Designing a minibinder against EIIAB-Man

The binder covers a surface of EIIAB-Man from Tissierellales where a glycine-containing loop runs into a helix, polar at its start and lined with leucines and a lysine farther along. The starting design, 67 residues long, lays two helices across this surface.

The target sequence, possibly one domain of the protein: MKKKFVLIITHGNFGIELLKSAEMIMGDQEDAAALGLRLGESVDDLRNKVEEIIVENQKADKDIIILVDILGGSPSNVSLYMLKKYGNIELITGVNMLMLIEIFQSRESEELDKLIEKAIDSTVNGIKRYNLKGKDSDC

The starting binder: QHHHFTANQQREAEEMIEIKAELEAELEEKEEKGEEEEAEELEKLLEIALDMMEQFFRLFGSRPFSQ

Predicted structure:
């Protein structure tokens, strides 16, 4: 089973700190990196950094999983360019703590398609609403 | 007036519009040349680009007029 490199791309430090938070729980993770677009930073500079990572890891025969903060915006625009230029790239939007934990926990034991399905399911199903308000009606 | 982008939002919107235009032009070229596999890939990429634009404008595109 091929190693899977995880690249997190976000506005600002969000992805960088998110990776650090996931590593507090899971320990240091190999085959993972985070890049942030700063205010005033060139999108071209971000694109070049992302491209270097993709080329290096695909040359090492790894699958590439790109995780971005939101659908739409420069991180996802850069990612779409990479999907077009390079094959065998997975893109998931809306990265959060649960998505990262699921990927790091499962990426060595699951095939890529199943891994992506689990990551999305964990993200969506991990969002819960709770309150203590009493009411005269139910769902 | 009701629809207002920050400078960063404007830049990102322009990026998406350029990407869409490039994909559309390339798709037309591949279709004219009968390169079906390449055209199919470009159609998928264009669908992704359209999803990106739809989500961006849903999030940032307009505010209800306050009364």

Binding was never measured, and every structure and outcome here is a computed prediction. Each variant makes substitutions in the reference, the best binder so far, and is compared with it.

Is binding lost with E15R? Yes, predicted binding declines sharply. In the binder's first helix, E15 rests against target V43 and hydrogen-bonds to target S74 and N77. With arginine, the binder cannot be placed reliably. A longer, positive side chain probably suits this polar site poorly. The starting design remains the reference.

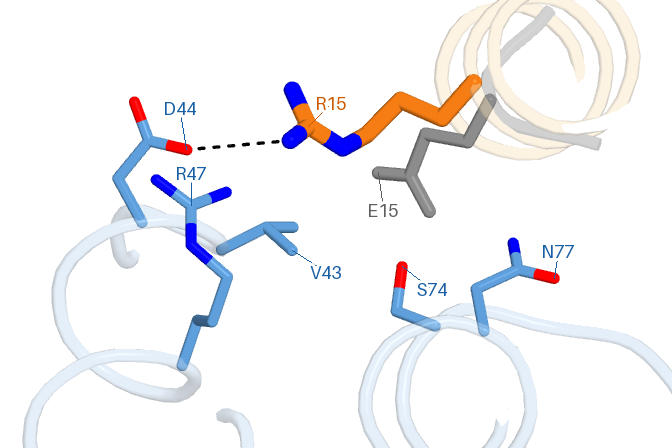
E15R beside target V43, R47, S74 and N77, with the old side chain gray, the new one orange and target residues blue. In every panel, a dashed line is a polar contact in that particular model; the discussion ignores those that don't recur across predictions.

Do E12Y, E26Q and F56M together make the binder bind better? No, it is predicted to bind far worse, and its position becomes uncertain. Binder E12 hydrogen-bonds to target H11 and S74, E26 forms a salt bridge with target K84, and F56 grazes the target's L71–G73 loop. Losing either glutamate could be costly, but the substitutions cannot be judged separately.

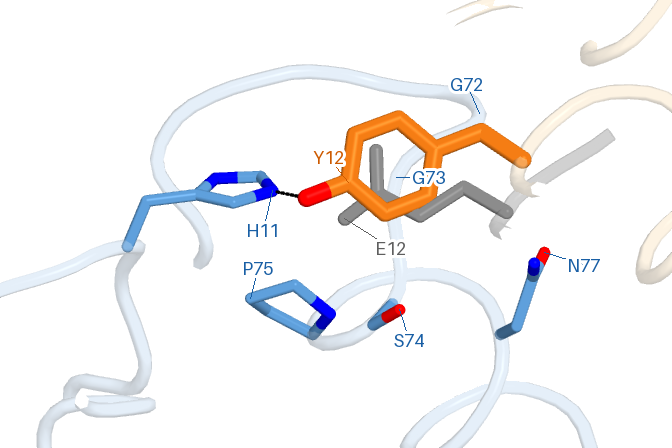
E12Y with target H11, G73, S74 and N77.

How does I19T affect binding? Favourably: predicted binding improves. In the first helix, I19 lies against target N77 and L80, whereas threonine hydrogen-bonds to N77. Binder E15 gives up its own bond to N77, and M16 settles against target G72 and N77. A small hydroxyl-bearing side chain seems a better partner for the asparagine's amide. This variant becomes the reference.

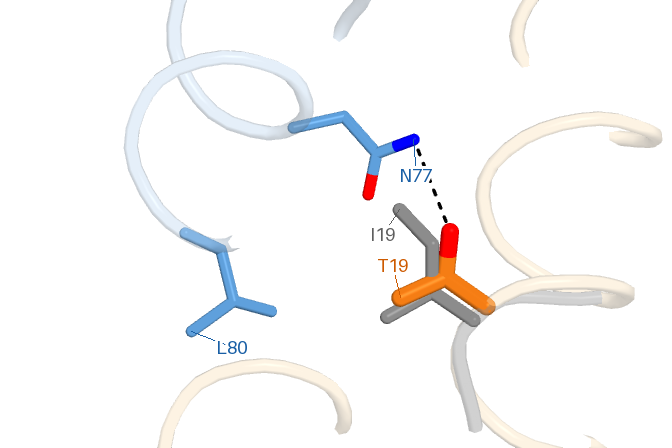
I19T with target N77 and L80.

Does L23F hurt or help? Neither, according to the prediction. Binder L23 leans on target K84, and phenylalanine reaches target L80 and Y81 as well. Binder T19 and E22 also pick up Y81. There appears to be room for a ring, but the wider contact brings no clear benefit, so leucine stays.

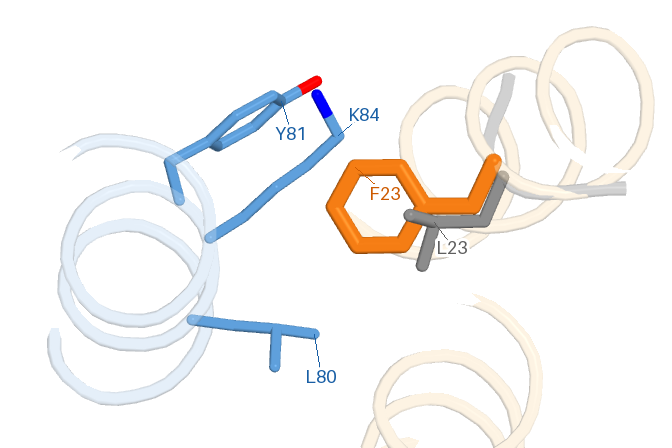
L23F with target L80, Y81 and K84.

Is binding lost with E15Y, E26N and F56Y? No, it is predicted to be preserved. Binder Y15 still touches target V43 and S74, extends to N77 and V78, and hydrogen-bonds to R47. Binder N26 loses the salt bridge to target K84, while Y56 adds target G72 to its contact with G73. Gains and losses may cancel, and the reference is unchanged.

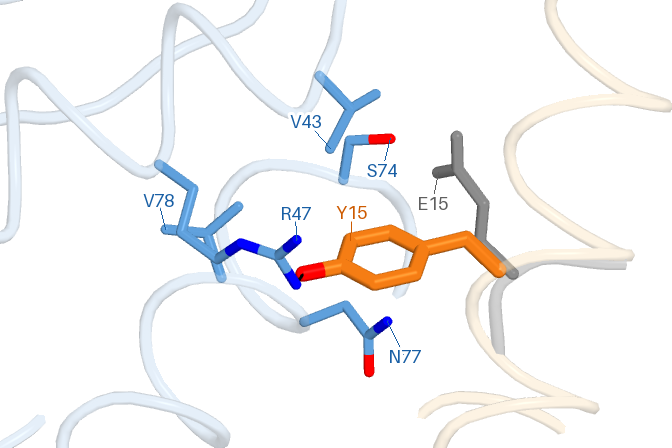
E15Y with target V43, R47, S74, N77 and V78.

Does F56Y alone make the binder bind better? Yes, predicted binding goes up. In the second helix, F56 lies on target G73, and tyrosine covers both G72 and G73. Glycines leave their backbone exposed, which plausibly suits a flat ring with a polar edge, although no hydrogen bond appears. Y56 joins the reference.

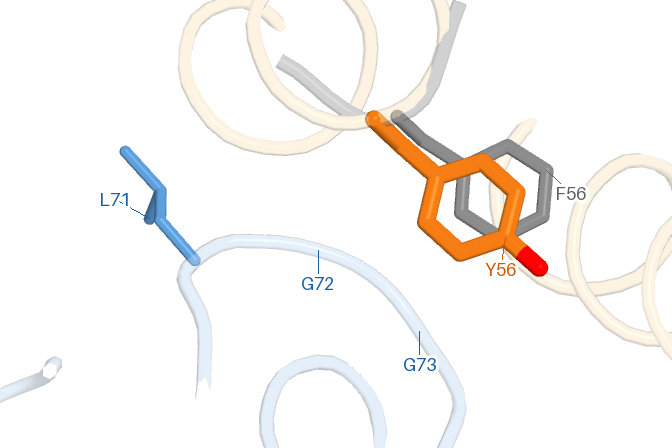
F56Y with target L71, G72 and G73.

What does L45R do to binding? Predicted binding suffers badly. In the second helix, L45 sits against target L83 and K84. Arginine keeps the K84 contact and hydrogen-bonds to the backbone of L83, but no longer nestles against that leucine. Trading hydrophobic contact for a positive charge beside a lysine probably costs more than the bond returns.

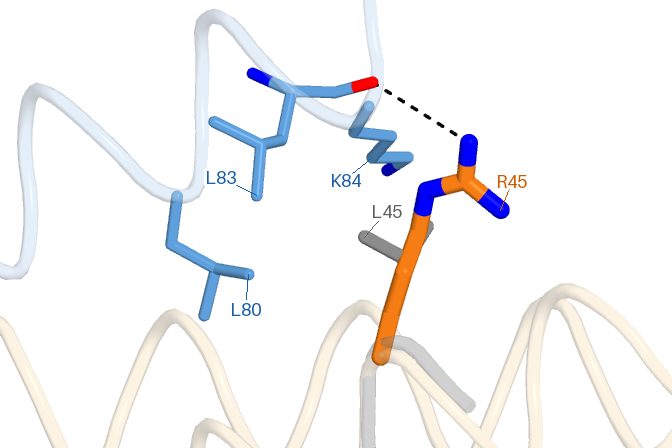
L45R with target L80, L83 and K84.

Do N8L, L45F and Q55S hurt or help? Together they are predicted to help. Binder F45 keeps target L83 and K84 and adds L80. Binder S55 touches target L71, as glutamine did, and also hydrogen-bonds to its backbone. Binder N8 rests on target L39, whereas L8 only skims that area, and binder F60 regains contact with target I70. The ring and the new bond are plausible contributors, but neither is tested alone. All three substitutions enter the reference.

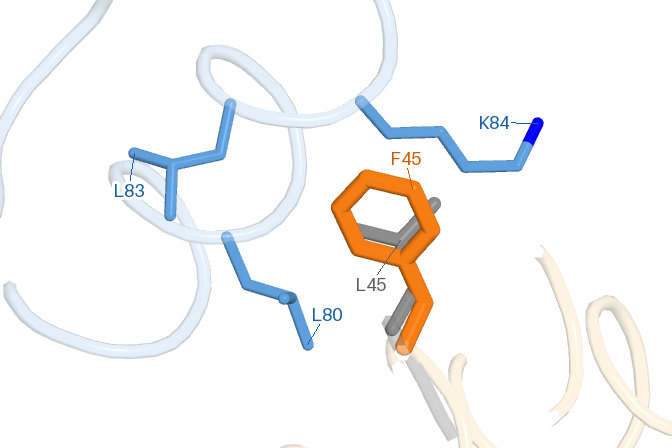
L45F with target L80, L83 and K84.

Is binding lost with M16E, T19I and S62I? No, predicted binding holds. Binder M16 lies against target G72, while E16 hydrogen-bonds to target N77 and the G73 backbone. Binder I19 touches N77 without threonine's bond, and S55 loses its bond to target L71. Binder position 62 makes no lasting contact either way. The glutamate may offset the losses, but the variant is not adopted.

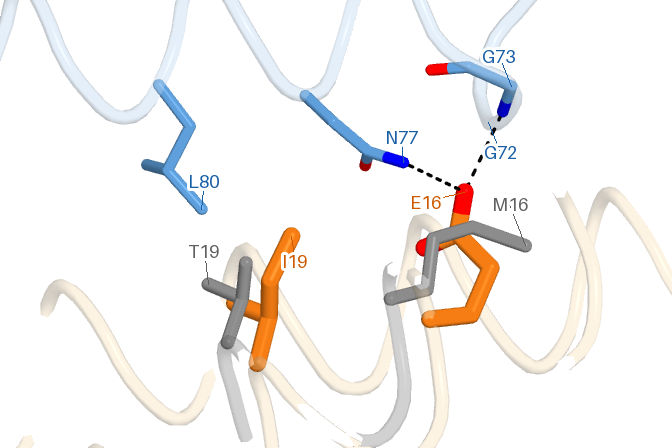
M16E and T19I with target G72, G73, N77 and L80.

Does K33A make the binder bind better? No, predicted binding stays about the same. Neither lysine nor alanine at this first-helix position engages the target. Binder Y56 gains a contact with target I70, to no evident effect, and K33 stays.

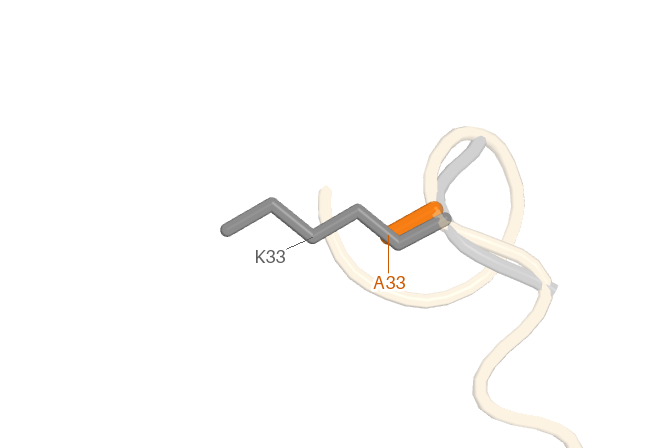
K33A, with no target residue close enough to draw.

What is the effect of T19I on its own? Unfavourable: predicted binding suffers. Isoleucine touches target N77 but cannot hydrogen-bond through its side chain. Binder E15 bonds to N77 instead, while M52 loses target G72 and S76, and S55 loses its bond to target L71. Threonine thus seems to help seat both helices, and it is retained.

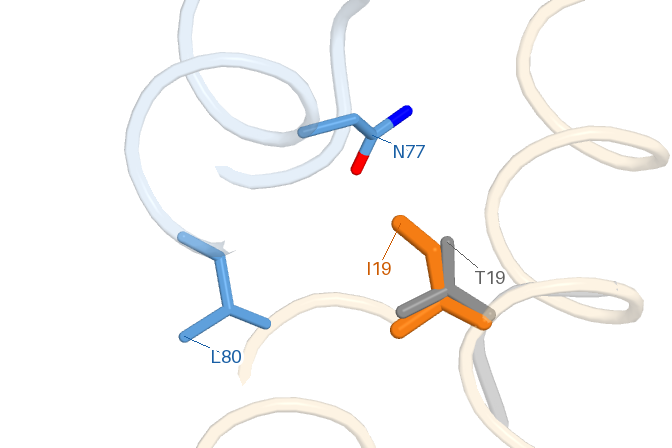
T19I with target N77 and L80.

Does Q1N hurt or help? Neither is predicted. The binder's first residue lies in a loop and has no stable hold on the target as either amide. A new contact between binder L59 and target I70 makes no clear difference, and the reference stands.

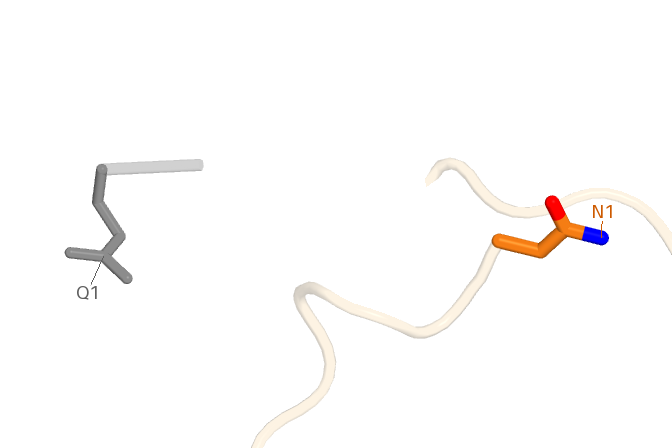
Q1N, with the old binder laid onto the new pose and no target residue close enough to draw.

Is binding lost with E12N, I48V and A49F? Yes, predicted binding falls steeply, and no dependable arrangement emerges. Asparagine may be too short for E12's bonds to target H11 and S74. Valine shortens binder I48, which rests on target L80, and phenylalanine adds bulk where A49 just brushes that leucine. Any of these could be responsible.

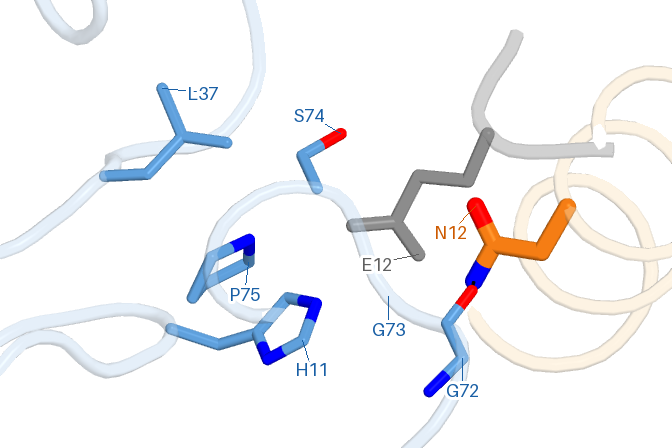
E12N with target H11, G73 and S74.

Does A49H make the binder bind better? No, it is predicted to bind much worse. Like alanine, histidine at this second-helix position only grazes target L80, though it also nears N77. Elsewhere, binder E15 loses target V43, T19 its bond to N77, and F45 its contact with L83. The larger side chain probably disturbs how the helices sit, so alanine stays.

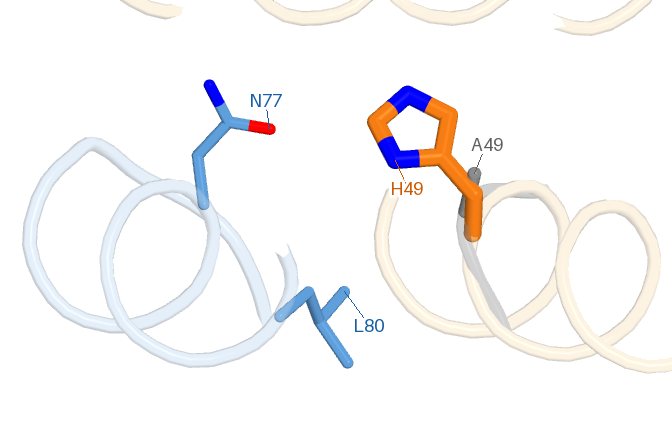
A49H with target N77 and L80.

How do L23M, Y56F and L59P affect binding? Very unfavourably, in the prediction. Binder M23 keeps target K84 and adds L80, and F56 still covers target G72 and G73. Binder P59 loses leucine's faint contact with target I70, while F60 loses I70 and F45 loses L80. Proline may distort the second helix, but the variant also undoes the helpful F56Y, so the cause is unresolved.

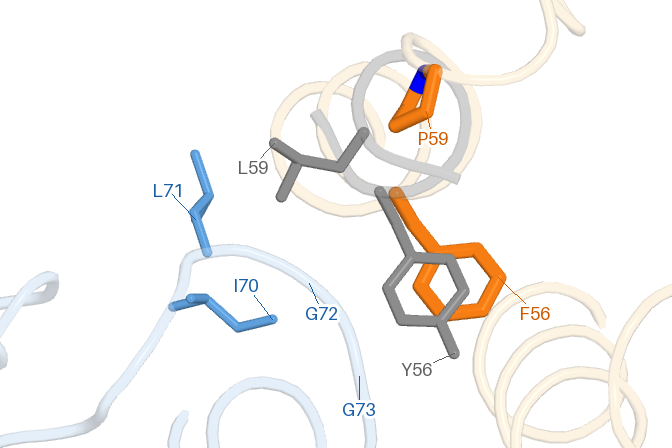
Y56F and L59P with target I70, L71, G72 and G73.

Does L23A hurt or help? It is predicted to hurt a great deal. Alanine cannot reach target K84 as leucine does. Binder F45 also loses target L83, and M52 loses target L71 and G72. Since phenylalanine is tolerated here, the position seems to need hydrophobic bulk against the lysine's carbon chain. L23 remains.

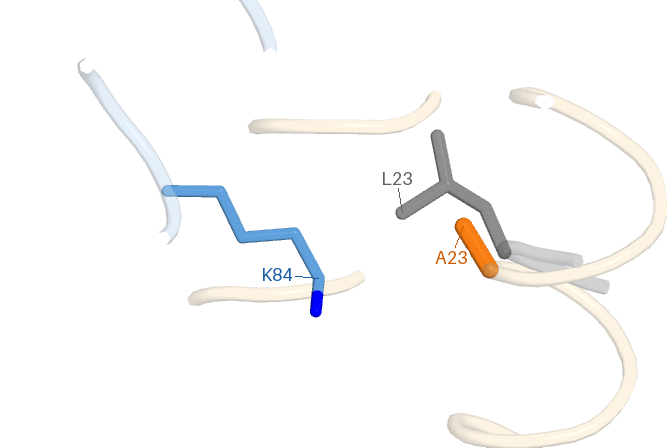
L23A with target K84.

Is binding lost with M16N, T19I and E40A? Yes, predicted binding declines. Binder N16 keeps methionine's contact with target G72 and adds a bond to its backbone, but I19 forfeits the bond to target N77. Binder position 40 stays clear of the target. T19I alone is also unfavourable and could account for the decline, which its companions fail to reverse.

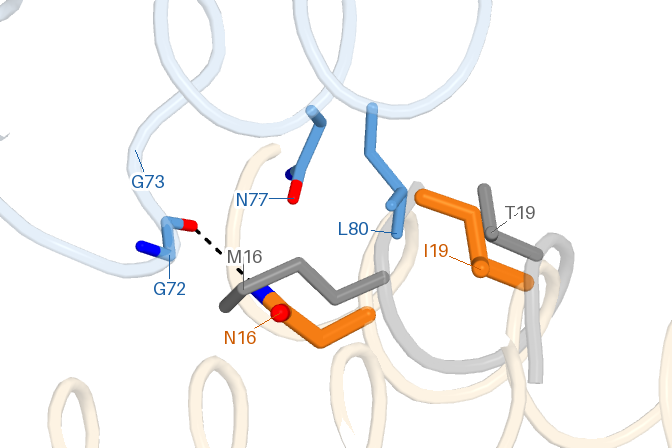
M16N and T19I with target G72, G73, N77 and L80.

Does E15R make the current reference bind better? No, predicted binding is again far worse. Glutamate touches target V43 and bonds to S74, whereas arginine only skims N77. Binder M52 and S55 also lose some of their grip on the target. Because tyrosine is tolerated here in a combined variant, size alone seems an unlikely cause, and repulsion from target R47 may contribute.

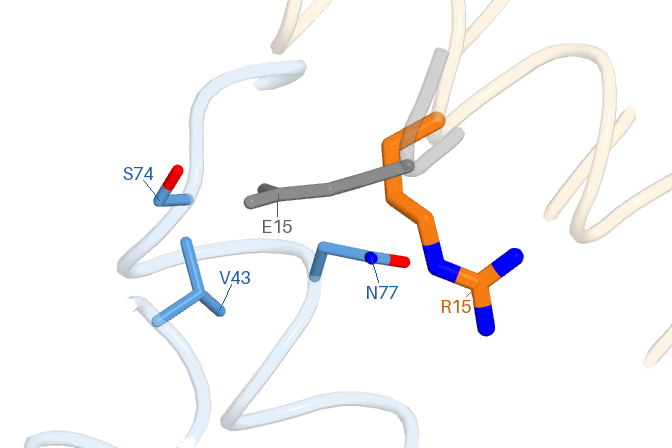
E15R with target V43, S74 and N77.

What does E43Q do to binding? Predicted binding is essentially unaltered. Neither side chain at this second-helix position holds on to the target, so removing the charge costs no contact. Binder L59 picks up target I70 without clear benefit, and the reference is unchanged.

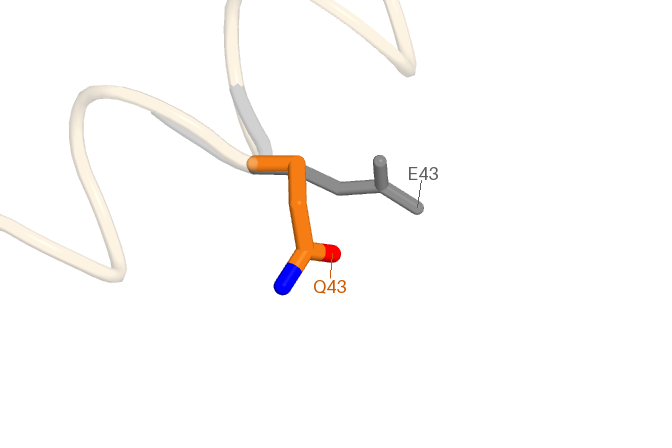
E43Q, with no target residue close enough to draw.

The best design overall carries N8L, I19T, L45F, Q55S and F56Y. It is predicted to bind far better than the starting design, with a confidently modelled interface.

Its sequence: QHHHFTALQQREAEEMIETKAELEAELEEKEEKGEEEEAEELEKFLEIALDMMESYFRLFGSRPFSQ

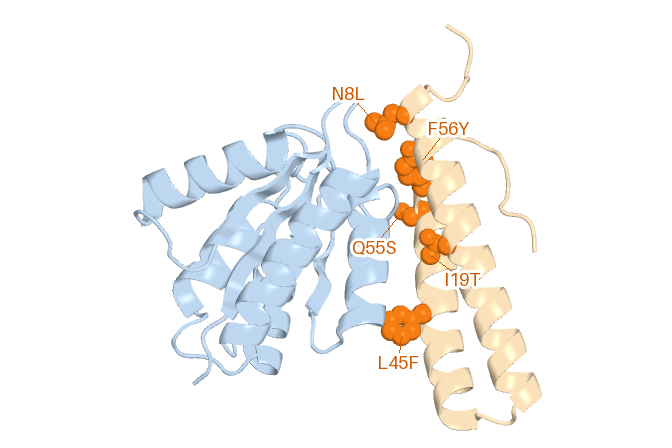
The final complex, with the target pale blue, the binder pale orange and side chains that differ from the start as orange spheres.

What does this target want from a binder? At the polar part of the site, the predictions favor E12 bonding to target H11 and S74, E15 against V43 and S74, and a threonine at 19 bonding to N77. Both variants that replace E12 fare badly, though each includes other substitutions.

Along the target's helix, they favor a large hydrophobic side chain at binder position 23 against K84, beside the salt bridge from E26. Binder F45, I48 and M52 supply hydrophobic cover for target L80, with F45 extending to L83 and K84. Over the target's loop, they favor tyrosine at 56 on G72 and G73, alongside binder M16 on G72, S55 bonding to the L71 backbone and F60 on I70. The support for F45 and S55 is shared with L8.

The predictions disfavor arginine at binder positions 15 and 45, isoleucine at 19, alanine at 23, histidine in place of the small A49, and possibly proline at 59. The substitutions tried away from the interface, at 1, 33 and 43, make little predicted difference.